The surface we followed belongs to a STAS domain-containing protein from Micromonosporaceae. The binder covered a patch where the target's helices display leucine, alanine and phenylalanine, beside loops bearing a tyrosine, leucines and aspartates.

The target sequence: MTTPLQITTGHTADGGAQLRAVGEIDLTNAEQFADRLRAALSPGVRLQVDLTRVDYLDSAALATLFAHAEQLDIRISPLNEALLVFSGLDQLATVEVVPSGGDADGSGDGRGRL

Our starting design, a 76-residue minibinder: MSKKELLKKFREKNEKRFERLEKKYPNAKKEELGILLSLFQKVKENDDLLEKYSIEAIEHFISNFEIMLKEFEEEQ

Backbone model:
Amino acid sequence: MTTPLQITTGHTADGGAQLRAVGEIDLTNAEQFADRLRAALSPGVRLQVDLTRVDYLDSAALATLFAHAEQLDIRISPLNEALLVFSGLDQLATVEVVPSGGDADGSGDGRGRL
Amino acid sequence: MSKKELLKKFREKNEKRFERLEKKYPNAKKEELGILLSLFQKVKENDDLLEKYSIEAIEHFISNFEIMLKEFEEEQ
């Protein structure tokens, strides 16, 4: 039985590589997350990892991020910022905190979200 | 409940658990264990949490951390 996790790959507005996760990353799907992240990596190329819609991150997911940290530009929700900072991940990866409603590609209704 | 009280209760609930963690799981993945130990150290040295984070963020951090601990122990 696997916790729902949606992973999409694509490109940022600047043309860089992006992986976006939505849901929860737990023991049932952490290997899927790791496999998809590694598949999106290319040597010497930075990957944006958008975790702003991830509610829960387990220690295996964090370990995966640590393993590739120097290639990652991580986007994180304000509620999950402390988790990344206090694990030390922000010392190796670039971390951007995205406030609620900062996603321009959202539902198409950006008004009143702030 | 104040941010200090939340963190104090979490620390007191889990401190003996962390004292045993390395002994109980000597073959644990060191990267995951290291992450858990680093997070708990920041709970103990919590000036930054108290100064920089809202009560909602601290509640979320504690909730996520408790689930992480439970899952880590279940996988061992």
């Amino acid at each position: 039985m696997t916790t729902p996790l949606q992973i999409t790959t694509g490109h940022t507005a600047d043309g860089g590589a992006q992986l976006r996760a939505v849901g929860e990353i737990d023991l049932t799907n952490a290997e899927q997350f790791a496999d998809r992240l590694r598949a999106a990596l290319s040597p010497g190329v930075r990957l944006q990892v958008d975790l702003t819609r991830v509610d829960y991150l387990d220690s295996a997911a964090l370990a995966t991020l640590f393993a590739h940290a120097e290639q990652l530009d991580i986007r994180i929700s304000p509620l999950n910022e402390a988790l990344l900072v206090f694990s030390g991940l922000d010392q190796l990866a670039t971390v951007e905190v995205v406030p609620s409603g900062g996603d321009a590609d959202g539902s198409g209704d950006g008004r009143g979200r702030l | 409940m104040s941010k200090k009280e939340l963190l104090k209760k979490f620390r007191e609930k889990n401190e003996k658990r962390f004292e045993r963690l390395e002994k109980k799981y000597p073959n644990a993945k060191k990267e995951e264990l290291g992450i858990l130990l680093s997070l708990f150290q920041k709970v103990k040295e919590n000036d930054d949490l108290l100064e920089k984070y809202s009560i909602e963020a601290i509640e979320h951090f504690i909730s996520n951390f408790e689930i992480m601990l439970k899952e880590f122990e279940e996988e061992q």

Every structure and binding effect here was predicted by computation, not measured.

At the start, the binder's second helix lay across the target's helices, from Ser59 to Ser87. Its third helix met target Phe86, and its fourth ran from target Leu79 out to the loops at Tyr56 and Leu27. Each round made substitutions in the running best, initially this design, and only an improvement was carried forward.

## Round 1: Glu32Gln and Leu49Pro

We began with Glu32Gln and Leu49Pro. The binder's Glu32 hydrogen-bonded to target Ser59 and rested against Ala60, while its Leu49 leaned on target Phe86. Against the target, the variant was predicted to perform worse than the running best.

Both new residues kept those contacts, but nearby, binder Leu50 replaced Asp48 against target Phe86. Proline lacks a backbone amide hydrogen, so it may have distorted the third helix.

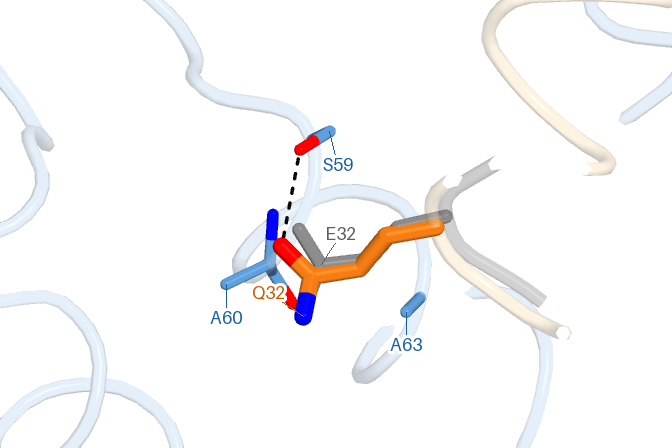
Glu32Gln beside target Ser59, Ala60 and Ala63, with the old side chain gray, the new one orange and target residues blue. The close-ups each come from a single predicted structure, whose polar contacts are dashed; the text follows the consensus of the predictions, so the two can differ.

## Round 2: Glu32Gln and Glu71His

Glu32Gln returned, now with Glu71His. In the fourth helix, Glu71 hydrogen-bonded to the target's Tyr56 and Leu27 backbone, close to the like charges of Asp26 and Asp58. Introduced into the running best, the pair produced a loss in predicted binding.

His71 touched only target Leu27, and this time Gln32 lost its bond to target Ser59. The missing hydrogen bonds probably outweighed any relief from repulsion.

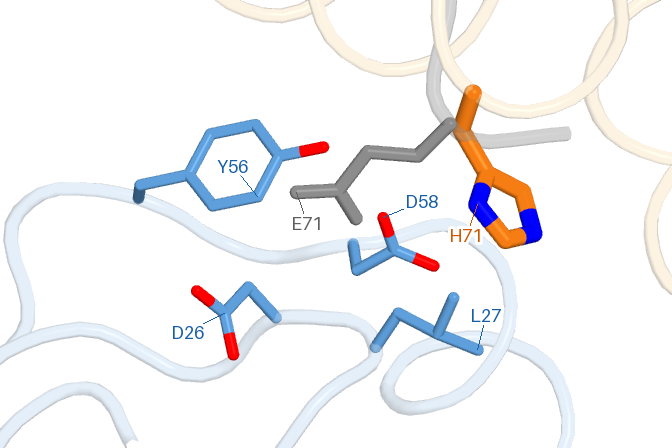
Glu71His among target Asp26, Leu27, Tyr56 and Asp58.

## Round 3: Ile35Tyr and Glu71Tyr

Ile35Tyr changed a second-helix residue nestled against target Leu62, Ala63 and Phe66, and Glu71Tyr replaced the glutamate bridging the target's loops. In the model, this variant performed far worse than the running best.

It could not be placed reliably on the target. The bulky rings may have crowded either site, though we had no contacts to confirm that.

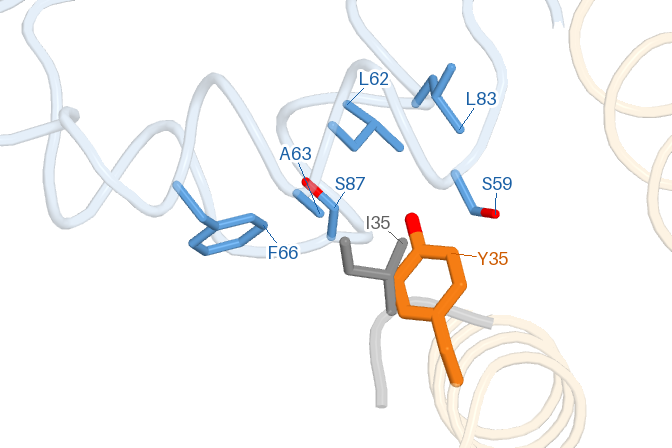
Ile35Tyr with target Ser59, Leu62, Ala63 and Phe66.

## Round 4: Ala57Glu and Ile67Gly

Ala57Glu and Ile67Gly both fell in the fourth helix, where Ala57 grazed target Leu79 and Ile67 lay against target Tyr56. The variant behaved as an improved binder in the prediction, and became the running best.

Glu57 now packed against target Leu79, and the Gly67 backbone hydrogen-bonded to target Tyr56. Glutamate's longer carbon stem may have filled a gap, while glycine may have let the tyrosine approach the helix. Either could explain the gain.

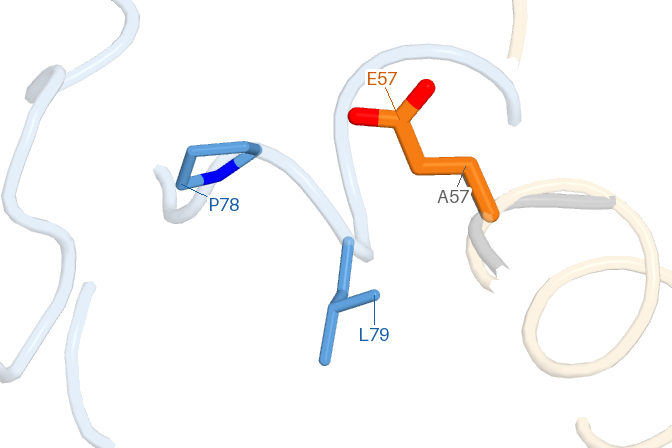
Ala57Glu next to target Pro78 and Leu79.

## Round 5: Ile35Glu and Phe61Tyr

Next came Ile35Glu, facing target Leu62, Ala63 and Phe66, and Phe61Tyr, where a fourth-helix ring sat among target Ala82, Leu83 and Phe86. Carrying both, the binder was expected to bind worse than the running best.

Tyr61 kept the ring's contacts, but Glu35 found no stable partner, and the binder's Glu32 and Ser38 lost hydrogen bonds. A charge facing nonpolar side chains plausibly loosened the second helix.

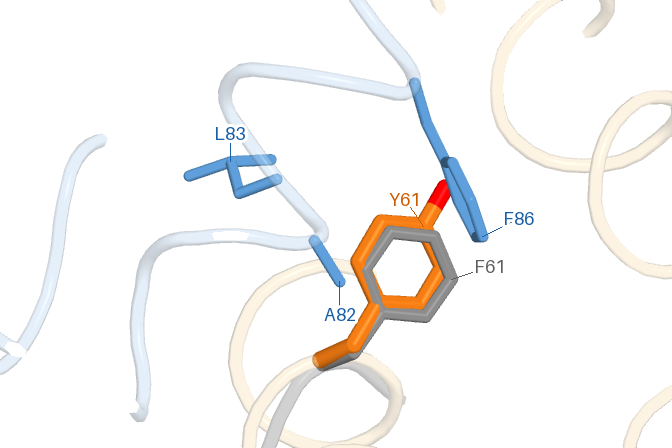
Phe61Tyr among target Ala82, Leu83 and Phe86.

## Round 6: Glu31Arg and Tyr53Val

Glu31Arg reversed a second-helix charge that just brushed target Ala63. Tyr53Val shortened a loop residue lying over target Glu81, Ala82 and Phe86. The combination was strongly unfavorable for predicted binding.

No dependable complex emerged. Valine may have been too short to cover that surface, but we could not separate its effect from the arginine's.

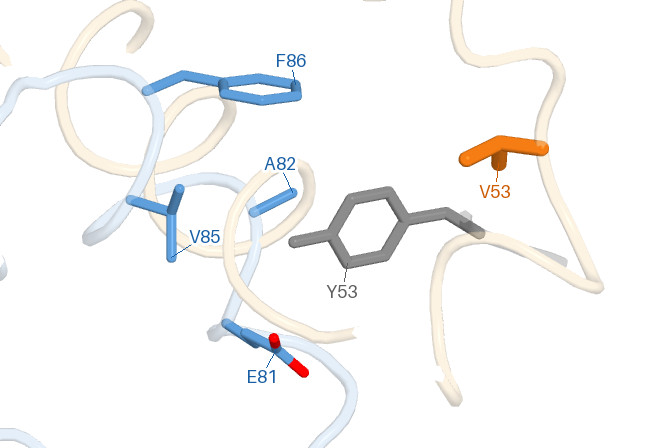
Tyr53Val, overlaid on the earlier design's pose, with target Glu81, Ala82, Val85 and Phe86.

## Round 7: His60Gln and Glu71Thr

His60Gln altered a fourth-helix residue that touched target Leu79 and hydrogen-bonded to Asn80 and the Asp55 backbone. Glu71Thr shortened the side chain bonded to target Tyr56 and Leu27. Against the target, the variant was computed to perform worse than the running best.

Gln60 reproduced the histidine's contacts. Thr71 touched target Leu27 and Asp58 without hydrogen bonding, which made it the likelier cause.

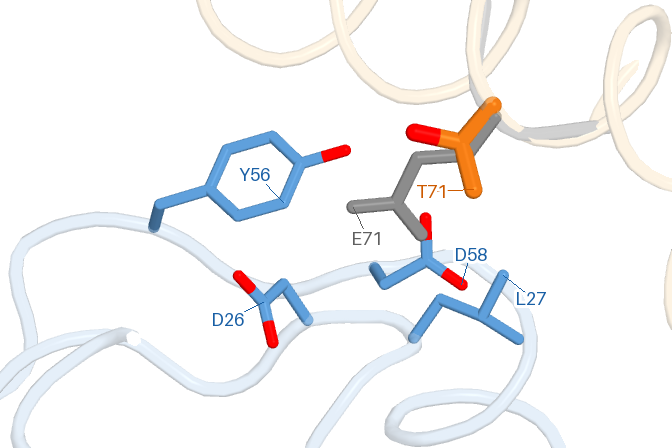
Glu71Thr with target Asp26, Leu27, Tyr56 and Asp58.

## Round 8: Leu39Ala and Leu50Phe

Leu39Ala trimmed a second-helix residue seated on target Leu83, Phe86 and Ser87. Leu50Phe enlarged a third-helix residue with no lasting target contact. Together they produced a loss in modelled binding.

Ala39 reached only target Phe86, which Phe50 merely skimmed, and the binder's Ser38 and Tyr53 lost their hold on that residue. Alanine probably left a hollow that added bulk elsewhere could not fill.

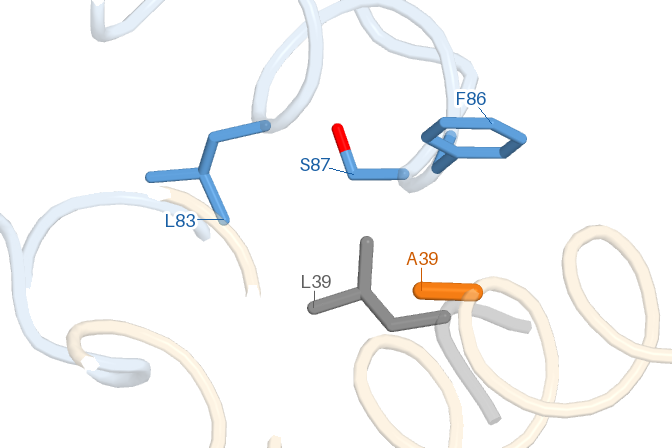
Leu39Ala opposite target Leu83, Phe86 and Ser87.

## Round 9: Glu57Ser and Phe61Gln

Glu57Ser shortened the side chain on target Leu79, and Phe61Gln replaced the ring against target Ala82, Leu83 and Phe86. The variant performed far worse than the running best in the prediction.

Ser57 still touched target Leu79. Gln61 gained hydrogen bonds to the target's Asn80 and Leu79 backbone but lost Phe86, while binder Asn64 lost its bond to target Leu57. New polar bonds were apparently poor compensation for aromatic packing.

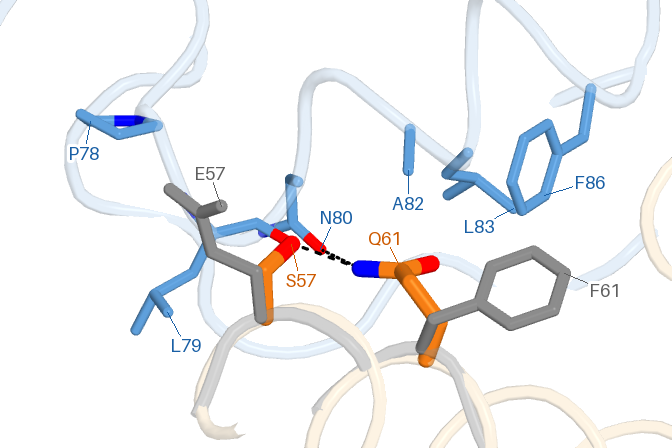
Phe61Gln and Glu57Ser with target Leu79, Asn80, Ala82, Leu83 and Phe86.

## Round 10: Glu32Ser and Glu74Pro

Glu32Ser shortened the partner of target Ser59 and Ala60, while Glu74Pro changed a residue late in the fourth helix that scarcely met target Leu27. The variant was modelled as a severely compromised binder.

Its placement was too uncertain to read contacts. Serine may have lacked reach, and proline may have frayed the helix end.

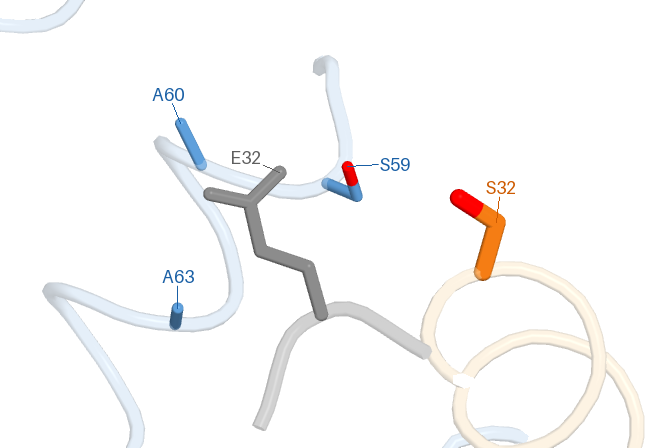
Glu32Ser, superimposed on the earlier design's pose, near target Ser59, Ala60 and Ala63.

## Round 11: Asp48Met and Met68Trp

Asp48Met changed a third-helix neighbor of target Phe86. Met68Trp enlarged a fourth-helix residue stretched across target Tyr56, Asp58, Ser59 and Leu83. Carrying these, the binder was predicted to bind much like the running best, so neither was kept.

Met48 added target Val85, and Trp68 added target Leu62 and a hydrogen bond to the Leu57 backbone. However, the binder's Glu32 and Ile35 gave up some packing, so gains and losses may have cancelled.

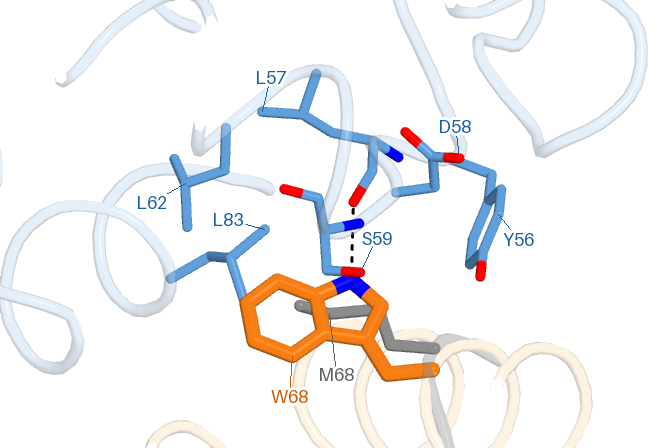
Met68Trp among target Tyr56, Leu57, Asp58, Ser59, Leu62 and Leu83.

## Round 12: Glu32Leu and Phe72Val

Glu32Leu replaced the glutamate bonded to target Ser59, and Phe72Val a fourth-helix ring at the fringe of that serine. The pair was computed to be strongly unfavorable for binding.

No trustworthy arrangement was found. Leucine's side chain cannot hydrogen-bond, and Phe72 may have supported the binder's own fold, but both explanations remained conjecture.

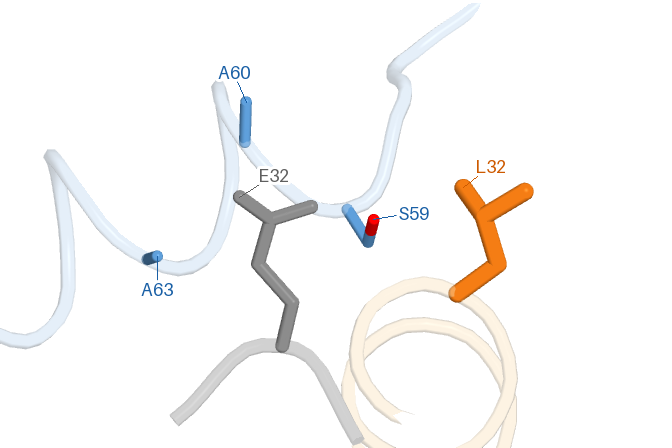
Glu32Leu, placed on the earlier design's pose, beside target Ser59, Ala60 and Ala63.

## Round 13: Glu32Phe and Met68Val

Glu32Phe and Met68Val changed residues that converged on target Ser59 from different helices. Against the target, the variant was predicted to perform far worse than the running best.

Again the model gave no reliable placement. Phenylalanine offers the serine no comparable hydrogen bond, and short, branched valine probably could not span the surface that methionine had covered.

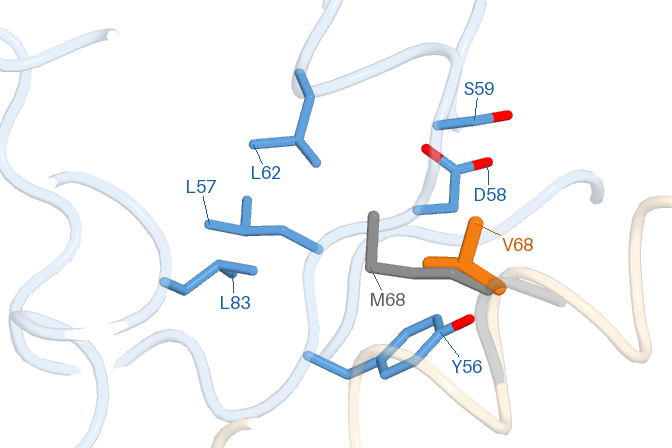
Met68Val with target Tyr56, Asp58, Ser59 and Leu83.

## Round 14: Met68Leu and Phe72Asp

Met68Leu revisited the methionine spanning target Tyr56 and Leu83, while Phe72Asp replaced the ring lightly touching target Ser59. Introduced into the running best, they produced a large loss in predicted binding.

There was no clear bound arrangement to inspect. Leucine is nonpolar but lacks methionine's slender reach, and Asp72 added charge near an acidic part of the target. Either might have mattered.

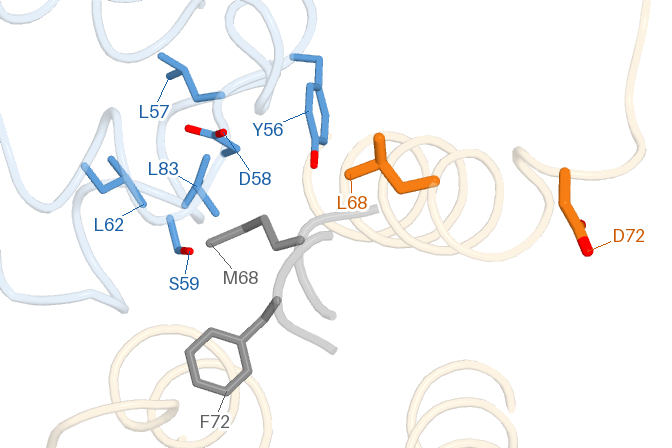
Met68Leu and Phe72Asp, overlaid on the earlier design's pose, with target Tyr56, Asp58, Ser59 and Leu83.

## Round 15: Glu57Arg and Met68Asn

Glu57Arg reversed the charge beside target Leu79, and Met68Asn put a short amide where methionine covered target Tyr56 and its neighbors. In the model, the variant performed far worse than the running best.

The binder shifted. Arg57 hydrogen-bonded to the target's Leu79 backbone and Asn68 to its Ser59, but the methionine's packing vanished, and binder His60 let go of target Asp55 and Leu79. Once more, hydrogen bonds seemed unable to replace packing.

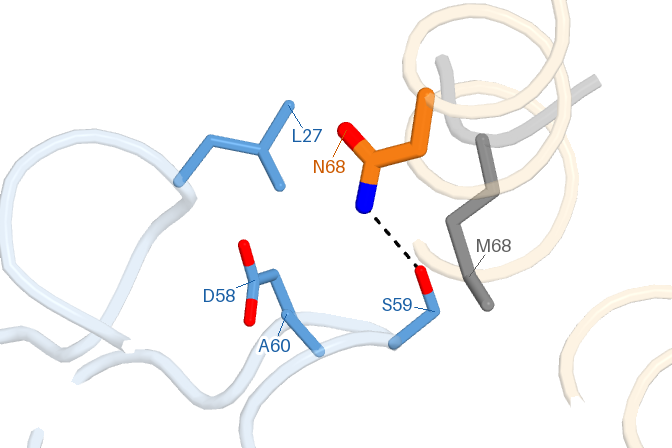
Met68Asn, with the old binder superimposed on the new pose, near target Leu27, Asp58, Ser59 and Ala60.

## Round 16: Leu39Ala and Glu75Leu

Leu39Ala again cut back the side chain on target Leu83, Phe86 and Ser87, now with Glu75Leu, at a fourth-helix position grazing target Leu27. The variant behaved as a compromised binder in the prediction.

Leu75 made no consistent contact, and Ala39 kept only target Phe86, which binder Ser38 and Tyr53 again released. Seeing this pattern with different companion substitutions pointed toward the missing Leu39.

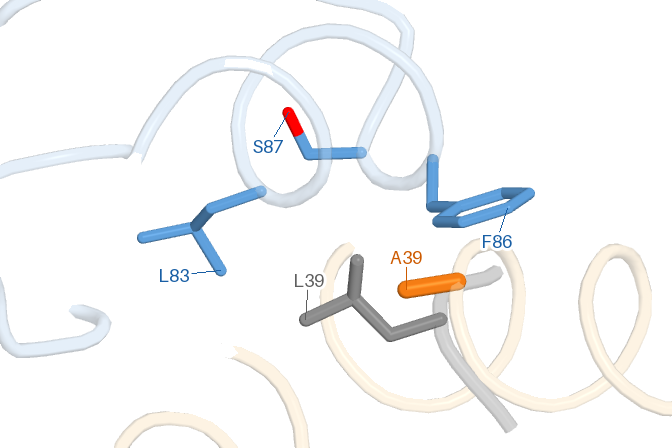
Leu39Ala facing target Leu83, Phe86 and Ser87.

## Round 17: Ser38Lys and Glu75Lys

Ser38Lys replaced a second-helix serine hydrogen-bonded to the backbone of target Phe86, and Glu75Lys reversed the charge at the edge of target Leu27. Carrying both, the binder was expected to bind better than the running best, and it took over that role.

Lys38 traded the hydrogen bond for packing against target Ser87. Lys75 only brushed target Ser59 and Ala60, while binder Glu32 gained a bond to that alanine's backbone. Added positive charge may also have suited the target's acidic loops, though neither lysine was tested alone.

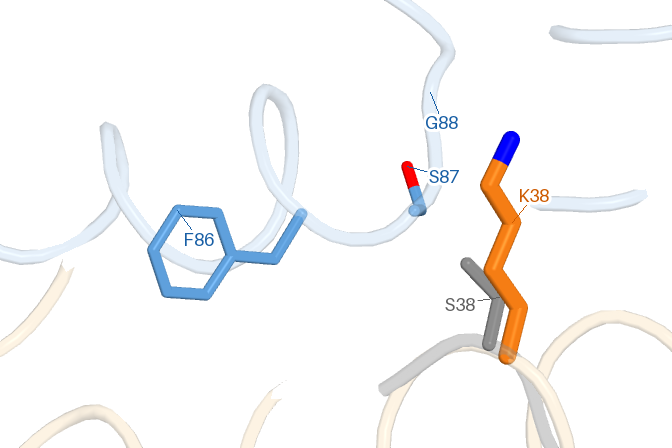
Ser38Lys alongside target Phe86, Ser87 and Gly88.

## Round 18: Leu50Phe and Glu71Asp

Leu50Phe, at a position without stable target contact, came with Glu71Asp, which shortened the acid bonded to target Tyr56 and Leu27. The pair was roughly neutral for predicted binding and was not kept.

Phe50 met target Phe86 as binder Asp48 left it. Asp71 lost the bond to the target's Leu27 backbone but, unlike histidine or threonine, retained the one to Tyr56, which may explain why it was tolerated.

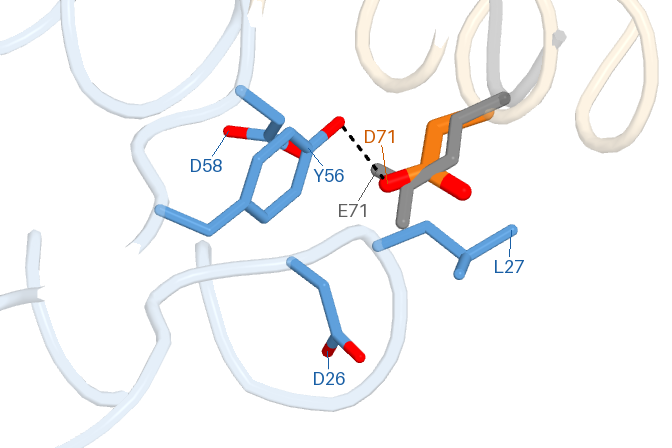
Glu71Asp among target Asp26, Leu27, Tyr56 and Asp58.

## Round 19: Glu31Val and Leu49Glu

Glu31Val changed the residue just reaching target Ala63, and Leu49Glu changed the leucine resting on target Phe86. Against the target, the variant was computed to perform far worse than the running best.

Val31 settled against target Ala63, and Glu49 still touched target Phe86. However, binder Asp48 lost that ring, and binder Tyr53 lost its bond to target Glu81. These modest changes hardly explained so large a drop, but burying a carboxylate against a nonpolar ring may have been costly.

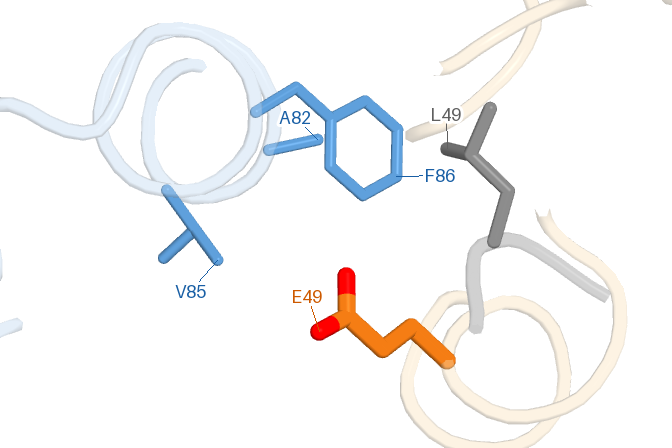
Leu49Glu with target Ala82, Val85 and Phe86.

## The best design and its lessons

The overall best came from round 17. It carried Ser38Lys, Ala57Glu, Ile67Gly and Glu75Lys, and was predicted to bind far better than the start, with a confidently modelled interface.

Its sequence: MSKKELLKKFREKNEKRFERLEKKYPNAKKEELGILLKLFQKVKENDDLLEKYSIEEIEHFISNFEGMLKEFEEKQ

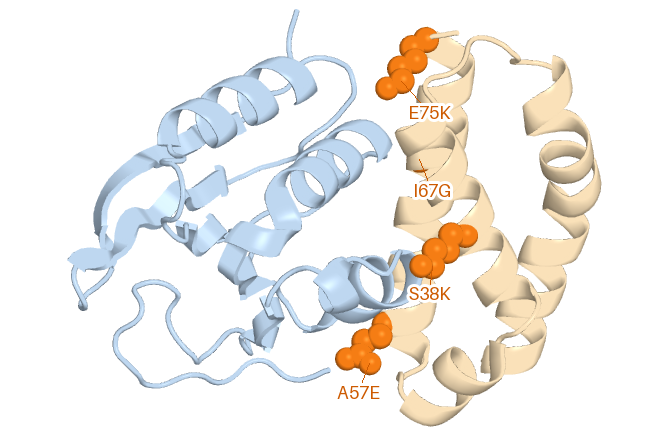
The final complex, with the target pale blue, the binder pale orange and side chains that differ from the start as orange spheres.

So what did this target want? Because substitutions came in pairs, each preference was an inference. Over the target's helices, the predictions favored substantial nonpolar or aromatic binder side chains: Ile35 against target Leu62 and Phe66, and the binder's Leu39, Leu49, Tyr53 and Phe61 around target Ala82, Leu83 and Phe86. Binder position 68 seemed to need the reach of methionine or tryptophan.

Around that core, they favored hydrogen bonds from binder Glu32 to target Ser59, and from an acid at binder position 71 to target Tyr56, despite the nearby aspartates. The binder's His60 and Asn64 supplied further bonds in the best design. The predicted gains came at the margins, from Glu57 with Gly67, and Lys38 with Lys75.

The predictions argued against prolines in the binder's helices, acids at positions 35 and 49, and shrinking the core side chains or exchanging their packing for hydrogen bonds.